# Reading a Helical Groove: Substitutions in a Binder for a Phage SRCR Domain

The target is an SRCR domain protein from an unclassified member of Caudoviricetes, the tailed bacteriophages; the sequence shown may be one domain of it.

Target sequence: MIELEDVEDEIIKLAIIGLLNHGYFMSVFDGEETTVEPCRDIDLITQALKTTDEDFLHCFNNLEGHCCVGWVRLVYGNSEWEVICDYTTNLDDQLNAAKELADMACEYYG

The site poses a mixed chemical problem. Its middle is greasy and built from helices: Leu14, Ile17, Ala97, Leu101 and Met104. Around this lie charged and polar groups, including Glu10, Lys13, Asn21 and Glu100. Tyr108 and Tyr109 stand at one edge, near the loop residue Ile2. A binder has to cover the grease without stranding the polar groups.

The binder is an 84-residue minibinder that meets this surface mainly with its helices 3 and 4.

Starting binder: SEERAEKILNEIIEVFKENGASEELIKELEEVDVKEPDASMQVHIIISKFLSENLNADLFNKLMPLFKQFRKAHKEVIRELESQ

Here is the predicted structure of the unmutated complex.
Amino acid sequence: MIELEDVEDEIIKLAIIGLLNHGYFMSVFDGEETTVEPCRDIDLITQALKTTDEDFLHCFNNLEGHCCVGWVRLVYGNSEWEVICDYTTNLDDQLNAAKELADMACEYYG
Amino acid sequence: SEERAEKILNEIIEVFKENGASEELIKELEEVDVKEPDASMQVHIIISKFLSENLNADLFNKLMPLFKQFRKAHKEVIRELESQ
């Protein structure tokens, strides 16, 4: 049986993987400050999450971080499959795997 | 049916082996029972773990289509079991 707490983290990992595999560099903004500058380190990105009740994953085409080309808003404290709260629609394809896991989790637990 | 779901699962396992997945991850996949209602979620999570360890666009693009085929086959298995 899959642990519900693990599902939230796996959805987040798949979102980050999809974005990184597309070629983005990513920063983390926790609602108050940037906690991770643009990088491609999935461990660094994931370790920075959940210090507040929300995080924004900002996507960039380079390490300079000047032109955000998309973002994903993560919100904690709801159902685990609702963690991807909102995102810029140009990221639909990159987020598809994470959204599929979220849909399956909702069907199983909801 | 069940045979198709198992065939696709074995294809996913072979991709794991060919791409250096740990013995632990391969064992997790091999223990998945396609007749379990959460089998698709189990497989998806195991794939997620492997992809987080091996950030590789080619691997991602190979595994996700296989998973979609597996999910479709698994839904048929569950429908057949529920009609019995």

Nobody has measured any of this binding: the structures and the outcomes alike are computed predictions.

Each trial makes its substitutions in the baseline, the best design so far. A substitution joins the baseline only if the new design is predicted to be better; otherwise the next trial returns to the same baseline.

## Methionine 41 to leucine, with histidine 44 to arginine

Both positions lie on the binder's helix 3. Met41 rests against the target's Ile2, Ala105, Tyr108 and Tyr109. His44 sits among Leu14, Ala97, Leu101 and Met104, and its side chain hydrogen-bonds to the backbone of Ala97. What happens when the first becomes leucine and the second arginine?

Together they are predicted to destabilize the complex strongly. Leu41 keeps only Tyr109. Arg44 retains the Ala97 hydrogen bond and gains a salt bridge with Glu100, but loses Leu14 and Met104. A likely reason is that a long, charged side chain suits this greasy pocket poorly, though the trial cannot separate the two changes.

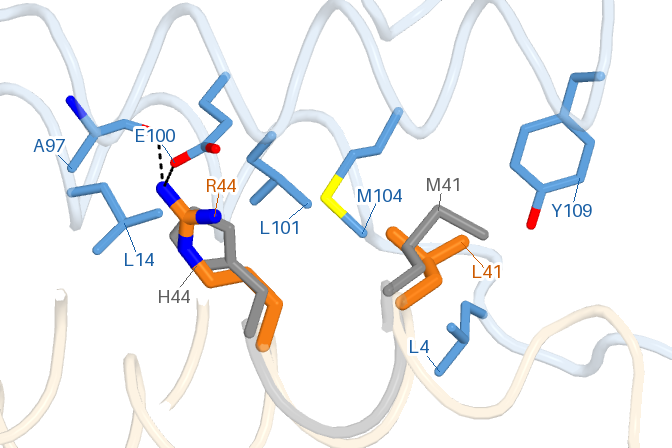
Close-up of methionine 41 to leucine and histidine 44 to arginine, with old side chains gray, new ones orange and target residues, including Leu14, Glu100, Leu101 and Tyr109, blue. The close-ups each come from a single predicted structure, whose polar contacts are dashed; a bond that most other predictions lack is treated as absent in the text.

## Isoleucine 45 to threonine, with asparagine 56 to aspartate

Ile45, on helix 3, touches the target's Ile2, Glu10 and Leu101. Asn56, in the loop before helix 4, only grazes Asn21. Can the binder accept threonine at 45 and aspartate at 56?

Predicted affinity decreases sharply. Thr45 keeps no more than a faint touch on Ile2, while Asp56 grazes Asn21 much as before. Threonine is smaller and more polar than isoleucine, so lost greasy contact is the probable cause, but aspartate's share remains unknown.

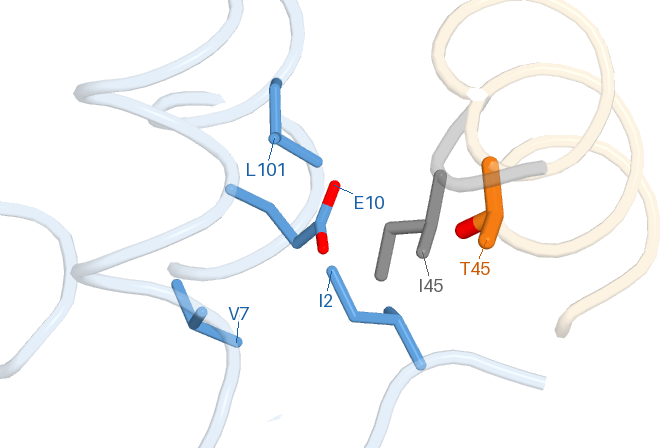
Close-up of isoleucine 45 to threonine, with target residues Ile2, Val7, Glu10 and Leu101.

## Alanine 57 to proline

Ala57 is on helix 4, where it contacts the target's Asn21. Does proline do as well there?

Predicted affinity stays about level. Pro57 still contacts Asn21, and the backbone of neighboring Asn56 now hydrogen-bonds to that residue. Elsewhere, Ser48 loses its hydrogen bond to Glu10 and His44 its bond to the Ala97 backbone. The gains and losses may simply offset each other.

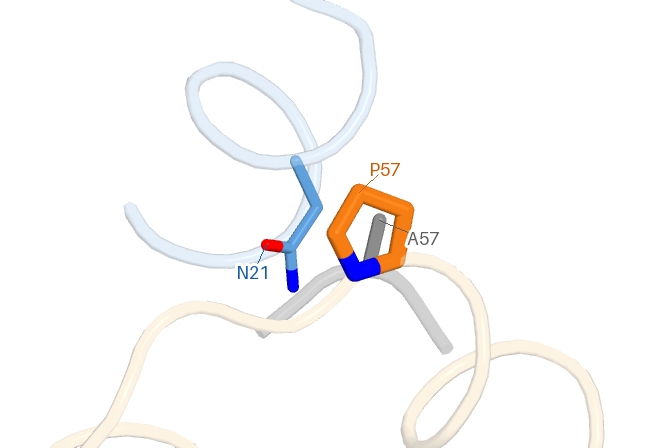
Close-up of alanine 57 to proline, with target residue Asn21.

## Lysine 49 to arginine

Lys49 is on helix 3, and its contact with the target's Glu10 is marginal. Would arginine, also positively charged, change much?

The complex is predicted to be about as stable as before. Arg49 does form a salt bridge with Glu10, while Met41 loses its contact with Ile2. Since the charge is the same, the substitution may add little that is new.

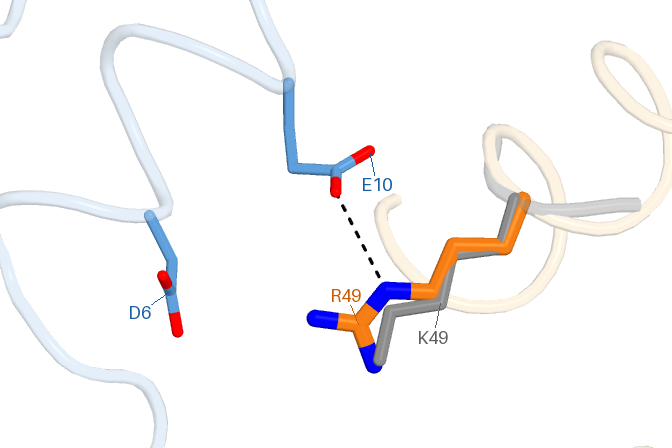
Close-up of lysine 49 to arginine, with target residues Asp6 and Glu10.

## Serine 48 to threonine, with lysine 49 to arginine

Now the arginine returns with a neighbor. Ser48, on helix 3, hydrogen-bonds to the target's Glu10 and rests on Leu14; Lys49 has its marginal contact with Glu10. What if 48 becomes threonine while 49 becomes arginine?

This pair is predicted to destabilize the complex. Thr48 touches Lys13 and Leu14 but no longer bonds to Glu10, and Arg49 this time settles on nothing in the target. His44 also loses its contacts with Ala97. Arginine 49 alone was about neutral, so suspicion falls on the threonine or on the combination.

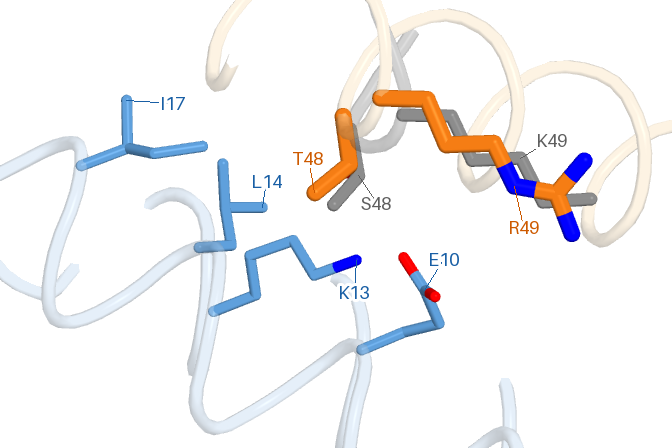
Close-up of serine 48 to threonine and lysine 49 to arginine, with target residues Glu10, Lys13, Leu14 and Ile17.

## Histidine 44 to tyrosine

His44 still sits in the baseline among Leu14, Ala97, Leu101 and Met104, bonded to the Ala97 backbone. Could a larger aromatic ring take its place?

Predicted affinity barely moves. Tyr44 keeps every one of those contacts, including the hydrogen bond, and adds Glu100, while Arg71 on helix 4 loses its packing against Glu100 there. One ring that can hydrogen-bond has replaced another, which probably explains the small effect.

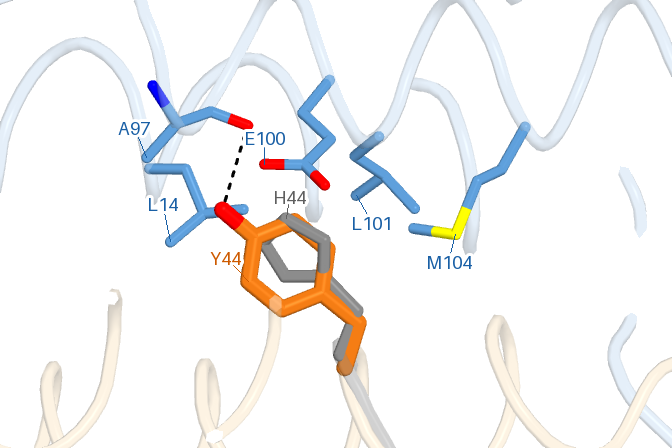
Close-up of histidine 44 to tyrosine, with target residues Leu14, Ala97, Glu100, Leu101 and Met104.

## Serine 48 to valine, with leucine 55 to asparagine

Ser48 bonds to the target's Glu10 and rests on Leu14. Leu55, in the loop between helices 3 and 4, covers Ile17 and Leu20. Suppose 48 turns greasy as 55 turns polar: valine and asparagine. Does the exchange pay?

No: predicted affinity decreases. Val48 keeps Leu14 but cannot bond to Glu10 through its side chain. Asn55 gains a hydrogen bond to Asn21 but gives up both Ile17 and Leu20. Losing a greasy side chain beside greasy target residues is a plausible reason, although the two substitutions are not separated here.

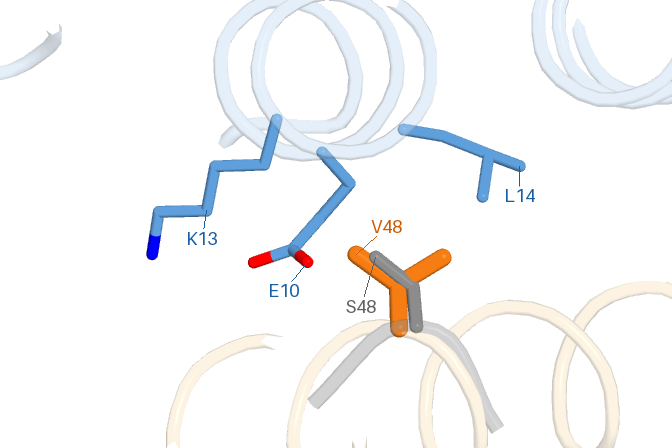
Close-up of serine 48 to valine, with target residues Glu10, Lys13 and Leu14.

## Aspartate 38 to proline

Asp38 lies in the loop before helix 3, against the target's Tyr108. Does its charge matter, or would proline serve?

The prediction shows next to no change. Pro38 rests on Tyr108 just as Asp38 does, and no other contact shifts. The charge seems to contribute little here.

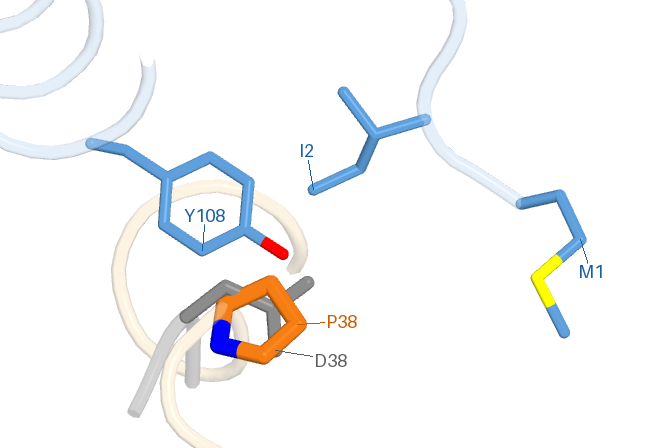
Close-up of aspartate 38 to proline, with target residues Met1, Ile2 and Tyr108.

## Asparagine 56 to tyrosine, with alanine 57 to glutamine

Asn56 grazes the target's Asn21, and Ala57 rests against it. Can tyrosine at 56 and glutamine at 57 make more of this polar corner?

The double substitution is predicted to destabilize the complex. Gln57 does gain a side-chain hydrogen bond to the backbone of Asn21, yet Tyr56 finds no lasting partner on the target. Perhaps the bulky ring is poorly accommodated, but the contacts alone do not settle it.

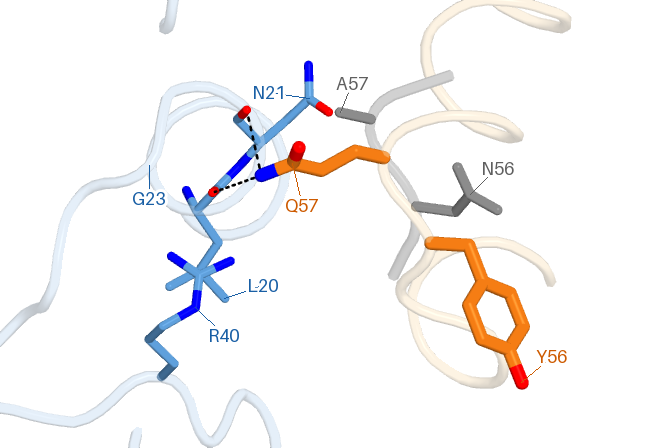
Close-up of asparagine 56 to tyrosine and alanine 57 to glutamine, with target residues Leu20, Asn21, Gly23 and Arg40.

## Methionine 41 to tryptophan

Met41 is unchanged in the baseline, touching Ile2, Ala105, Tyr108 and Tyr109. Tryptophan offers far more greasy surface. Does it help?

Predicted affinity decreases. Trp41 reaches Val7, Leu101 and Met104 and keeps Ile2 and Ala105, but leaves both tyrosines. Meanwhile His44 loses Ala97 altogether, and Gln42 loses Ile2. The larger side chain may simply be too big to fit without disturbing its neighbors.

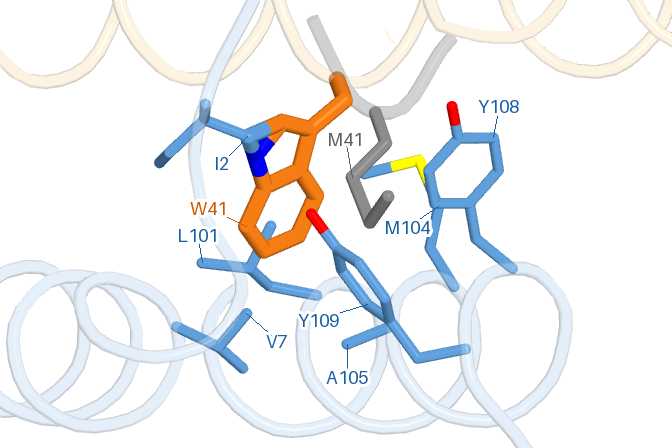
Close-up of methionine 41 to tryptophan, with target residues including Ile2, Leu101, Met104, Ala105 and Tyr108.

## Methionine 41 to glutamine

The same methionine, with the same four contacts, can also be replaced by a side chain of similar length but polar character. How does glutamine fare?

It is predicted to destabilize the complex strongly. Its modelled placement is too uncertain for its contacts to be read. With size nearly matched, the likeliest difference is polarity: glutamine gives this greasy patch less to hold.

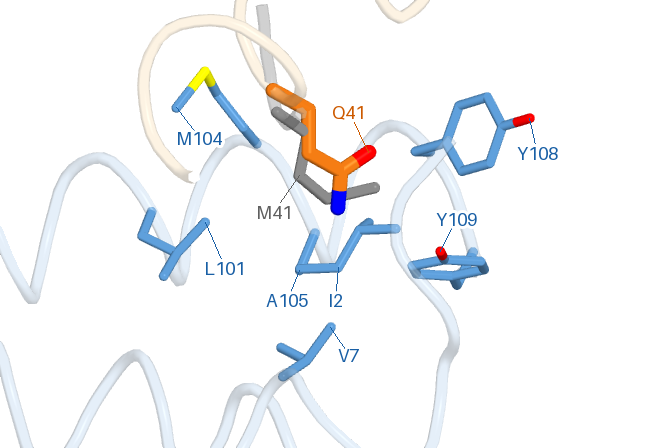
Close-up of methionine 41 to glutamine, with target residues including Ile2, Leu101, Met104, Ala105 and Tyr108.

## Methionine 41 to tyrosine, with asparagine 56 to isoleucine

Once more Met41 starts against Ile2, Ala105, Tyr108 and Tyr109, and Asn56 grazes Asn21. Would tyrosine at 41, with isoleucine at 56, fit better?

Predicted affinity decreases. Tyr41 holds all four old contacts and adds Val7 and Leu101, but Ile56 makes no lasting contact. Around them, His44 loses Ala97, Ile45 loses Ile2 and Leu51 loses Ile17. The bulkier ring may displace its neighbors, as tryptophan may, though isoleucine 56 could share the blame.

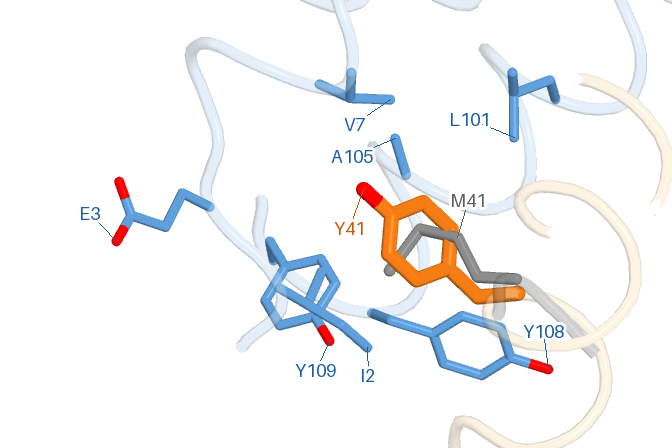
Close-up of methionine 41 to tyrosine, with target residues including Ile2, Val7, Leu101, Ala105 and Tyr108.

## Serine 40 to leucine

Ser40, near the start of helix 3, has only a slight contact with the target's Met104. With a greasy residue so close, is leucine welcome?

The complex is predicted to be strongly destabilized. Leu40 has no reliable modelled position, so the contacts do not explain the result. Leucine's extra bulk is one possible reason.

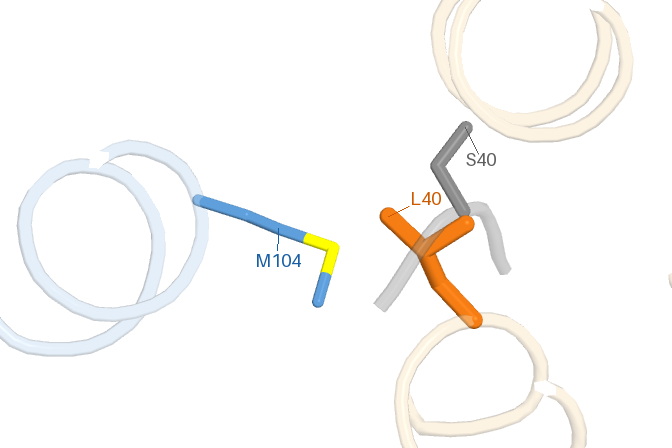
Close-up of serine 40 to leucine, with target residue Met104.

## Histidine 44 to leucine, with serine 52 to tryptophan

His44 holds Leu14, Ala97, Leu101 and Met104, with its bond to the Ala97 backbone. Ser52, farther along helix 3, only brushes Ile17 and Ile42. What if 44 becomes leucine and 52 tryptophan?

Predicted affinity increases greatly, and both substitutions enter the baseline. Leu44 keeps Leu14, Leu101 and Met104 but gives up Ala97 and its hydrogen bond. Trp52 covers Lys13, Ile17, Ile42 and Thr46. Ser48 loses its bond to Glu10, evidently without ruinous cost. Added greasy contact is the probable reason, but the credit cannot be divided between the two.

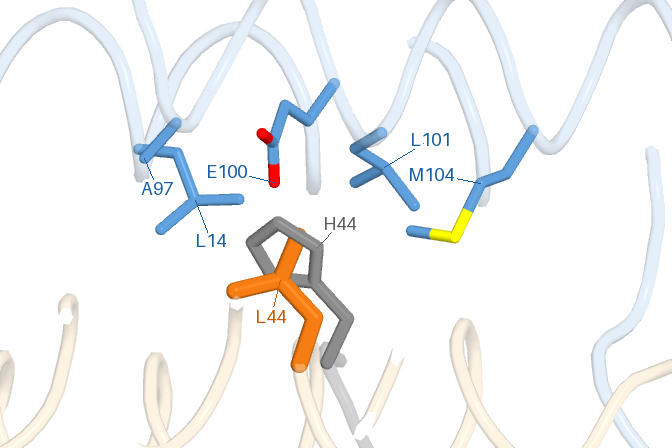
Close-up of histidine 44 to leucine, with target residues Leu14, Ala97, Glu100, Leu101 and Met104.

## Leucine 51 to glutamine

The baseline now carries Leu44 and Trp52. Leu51, on helix 3, rests on the target's Ile17. Should a greasy contact like this be handed to glutamine?

The substitution is predicted to stabilize the complex, and Gln51 joins the baseline. It still rests on Ile17 and also hydrogen-bonds to Asn21; the one loss is Phe60's contact with Gly18. The likely benefit is a polar partner for Asn21 at no cost to the contact with Ile17.

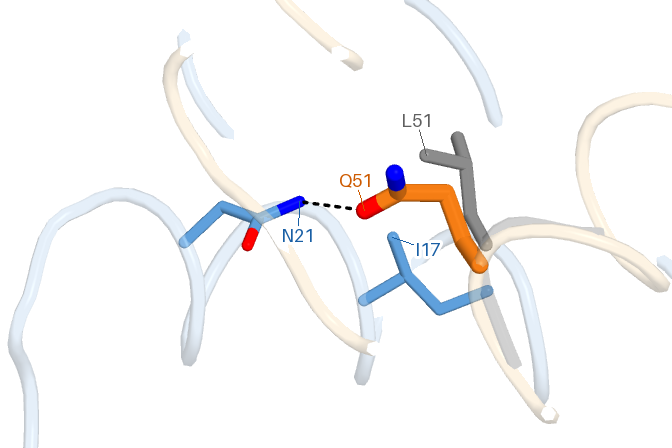
Close-up of leucine 51 to glutamine, with target residues Ile17 and Asn21.

## Leucine 44 to threonine, with phenylalanine 60 to histidine

In the new baseline, Leu44 touches Leu14, Leu101 and Met104, while Phe60, on helix 4, covers Ile17 and Asn21. Can both positions turn more polar, to threonine and histidine?

Predicted affinity decreases. Thr44 keeps only Leu101. His60 hydrogen-bonds to Asn21 but loses Ile17. Reduced greasy contact fits the result, without showing which position matters more.

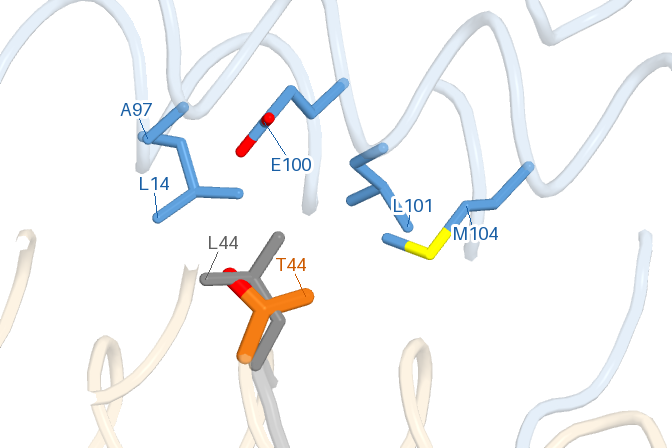
Close-up of leucine 44 to threonine, with target residues Leu14, Ala97, Glu100, Leu101 and Met104.

## Aspartate 38 to proline, in the new baseline

Here Asp38 does more than before: besides touching Tyr108, its side chain hydrogen-bonds to the backbone of Ile2. Does proline now cost something?

The predicted stability is again nearly unchanged. Pro38 keeps Tyr108 and loses the hydrogen bond, which therefore appears to be worth little.

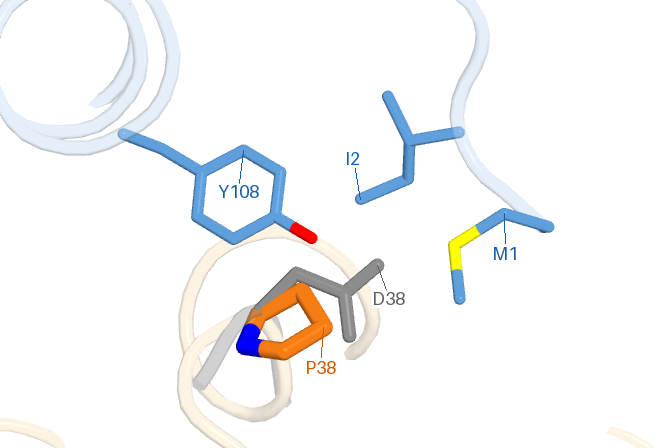
Close-up of aspartate 38 to proline in the new baseline, with target residues Met1, Ile2 and Tyr108.

## Serine 48 to valine, in the new baseline

Ser48 now touches only Leu14, having no bond to Glu10 to lose. Does valine, this time alone, make a difference?

Predicted affinity holds roughly steady. Val48 touches Lys13, Leu14 and Ile17, and Asp38 and Met41 both gain Ile2. Why these extra contacts bring no predicted gain is not evident from the contacts themselves.

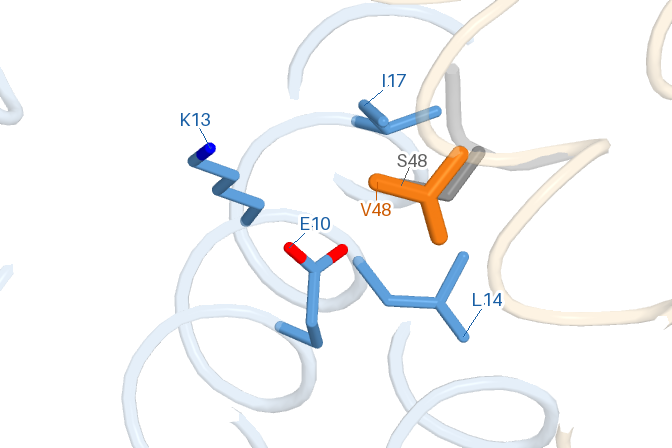
Close-up of serine 48 to valine, with target residues Glu10, Lys13, Leu14 and Ile17.

## The best design, and what this target wants

The best design carries three substitutions from the start: histidine 44 to leucine, leucine 51 to glutamine and serine 52 to tryptophan. Its predicted improvement over the starting binder is large.

Final binder: SEERAEKILNEIIEVFKENGASEELIKELEEVDVKEPDASMQVLIIISKFQWENLNADLFNKLMPLFKQFRKAHKEVIRELESQ

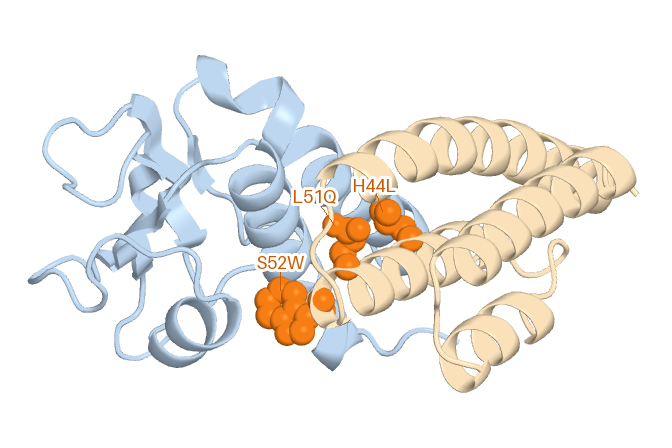
The whole final complex, with the target pale blue, the binder pale orange and the side chains that differ from the start shown as orange spheres.

The predictions favor a greasy core along helix 3. Position 41 wants methionine: tryptophan and glutamine each do worse alone, and leucine and tyrosine do worse in company. Position 44 sits against Leu14, Leu101 and Met104 and seems to want an uncharged side chain with enough greasy surface. Leucine appears in the best design, and tyrosine matches histidine, while arginine and threonine appear only in pairs that lose. Isoleucine at 45, leucine at 55 and phenylalanine at 60 also look worth keeping, though each was tested only alongside another change.

Toward Ile17 and Asn21, the favored side chains do mixed work. Glutamine 51 serves both residues and is the one improvement isolated to a single substitution. Tryptophan 52 spreads over Lys13, Ile17, Ile42 and Thr46, but its benefit is not separated from that of leucine 44.

Other positions are forgiving. Proline is tolerated at 38 and 57, arginine at 49 and, in the later baseline, valine at 48.

What to avoid follows from the same pattern: leucine at 40, polar glutamine at 41, and probably a charge at 44. A new hydrogen bond or salt bridge is no guarantee either. The predictions favor polar contacts most clearly when, as at 51, they come without giving up greasy ones.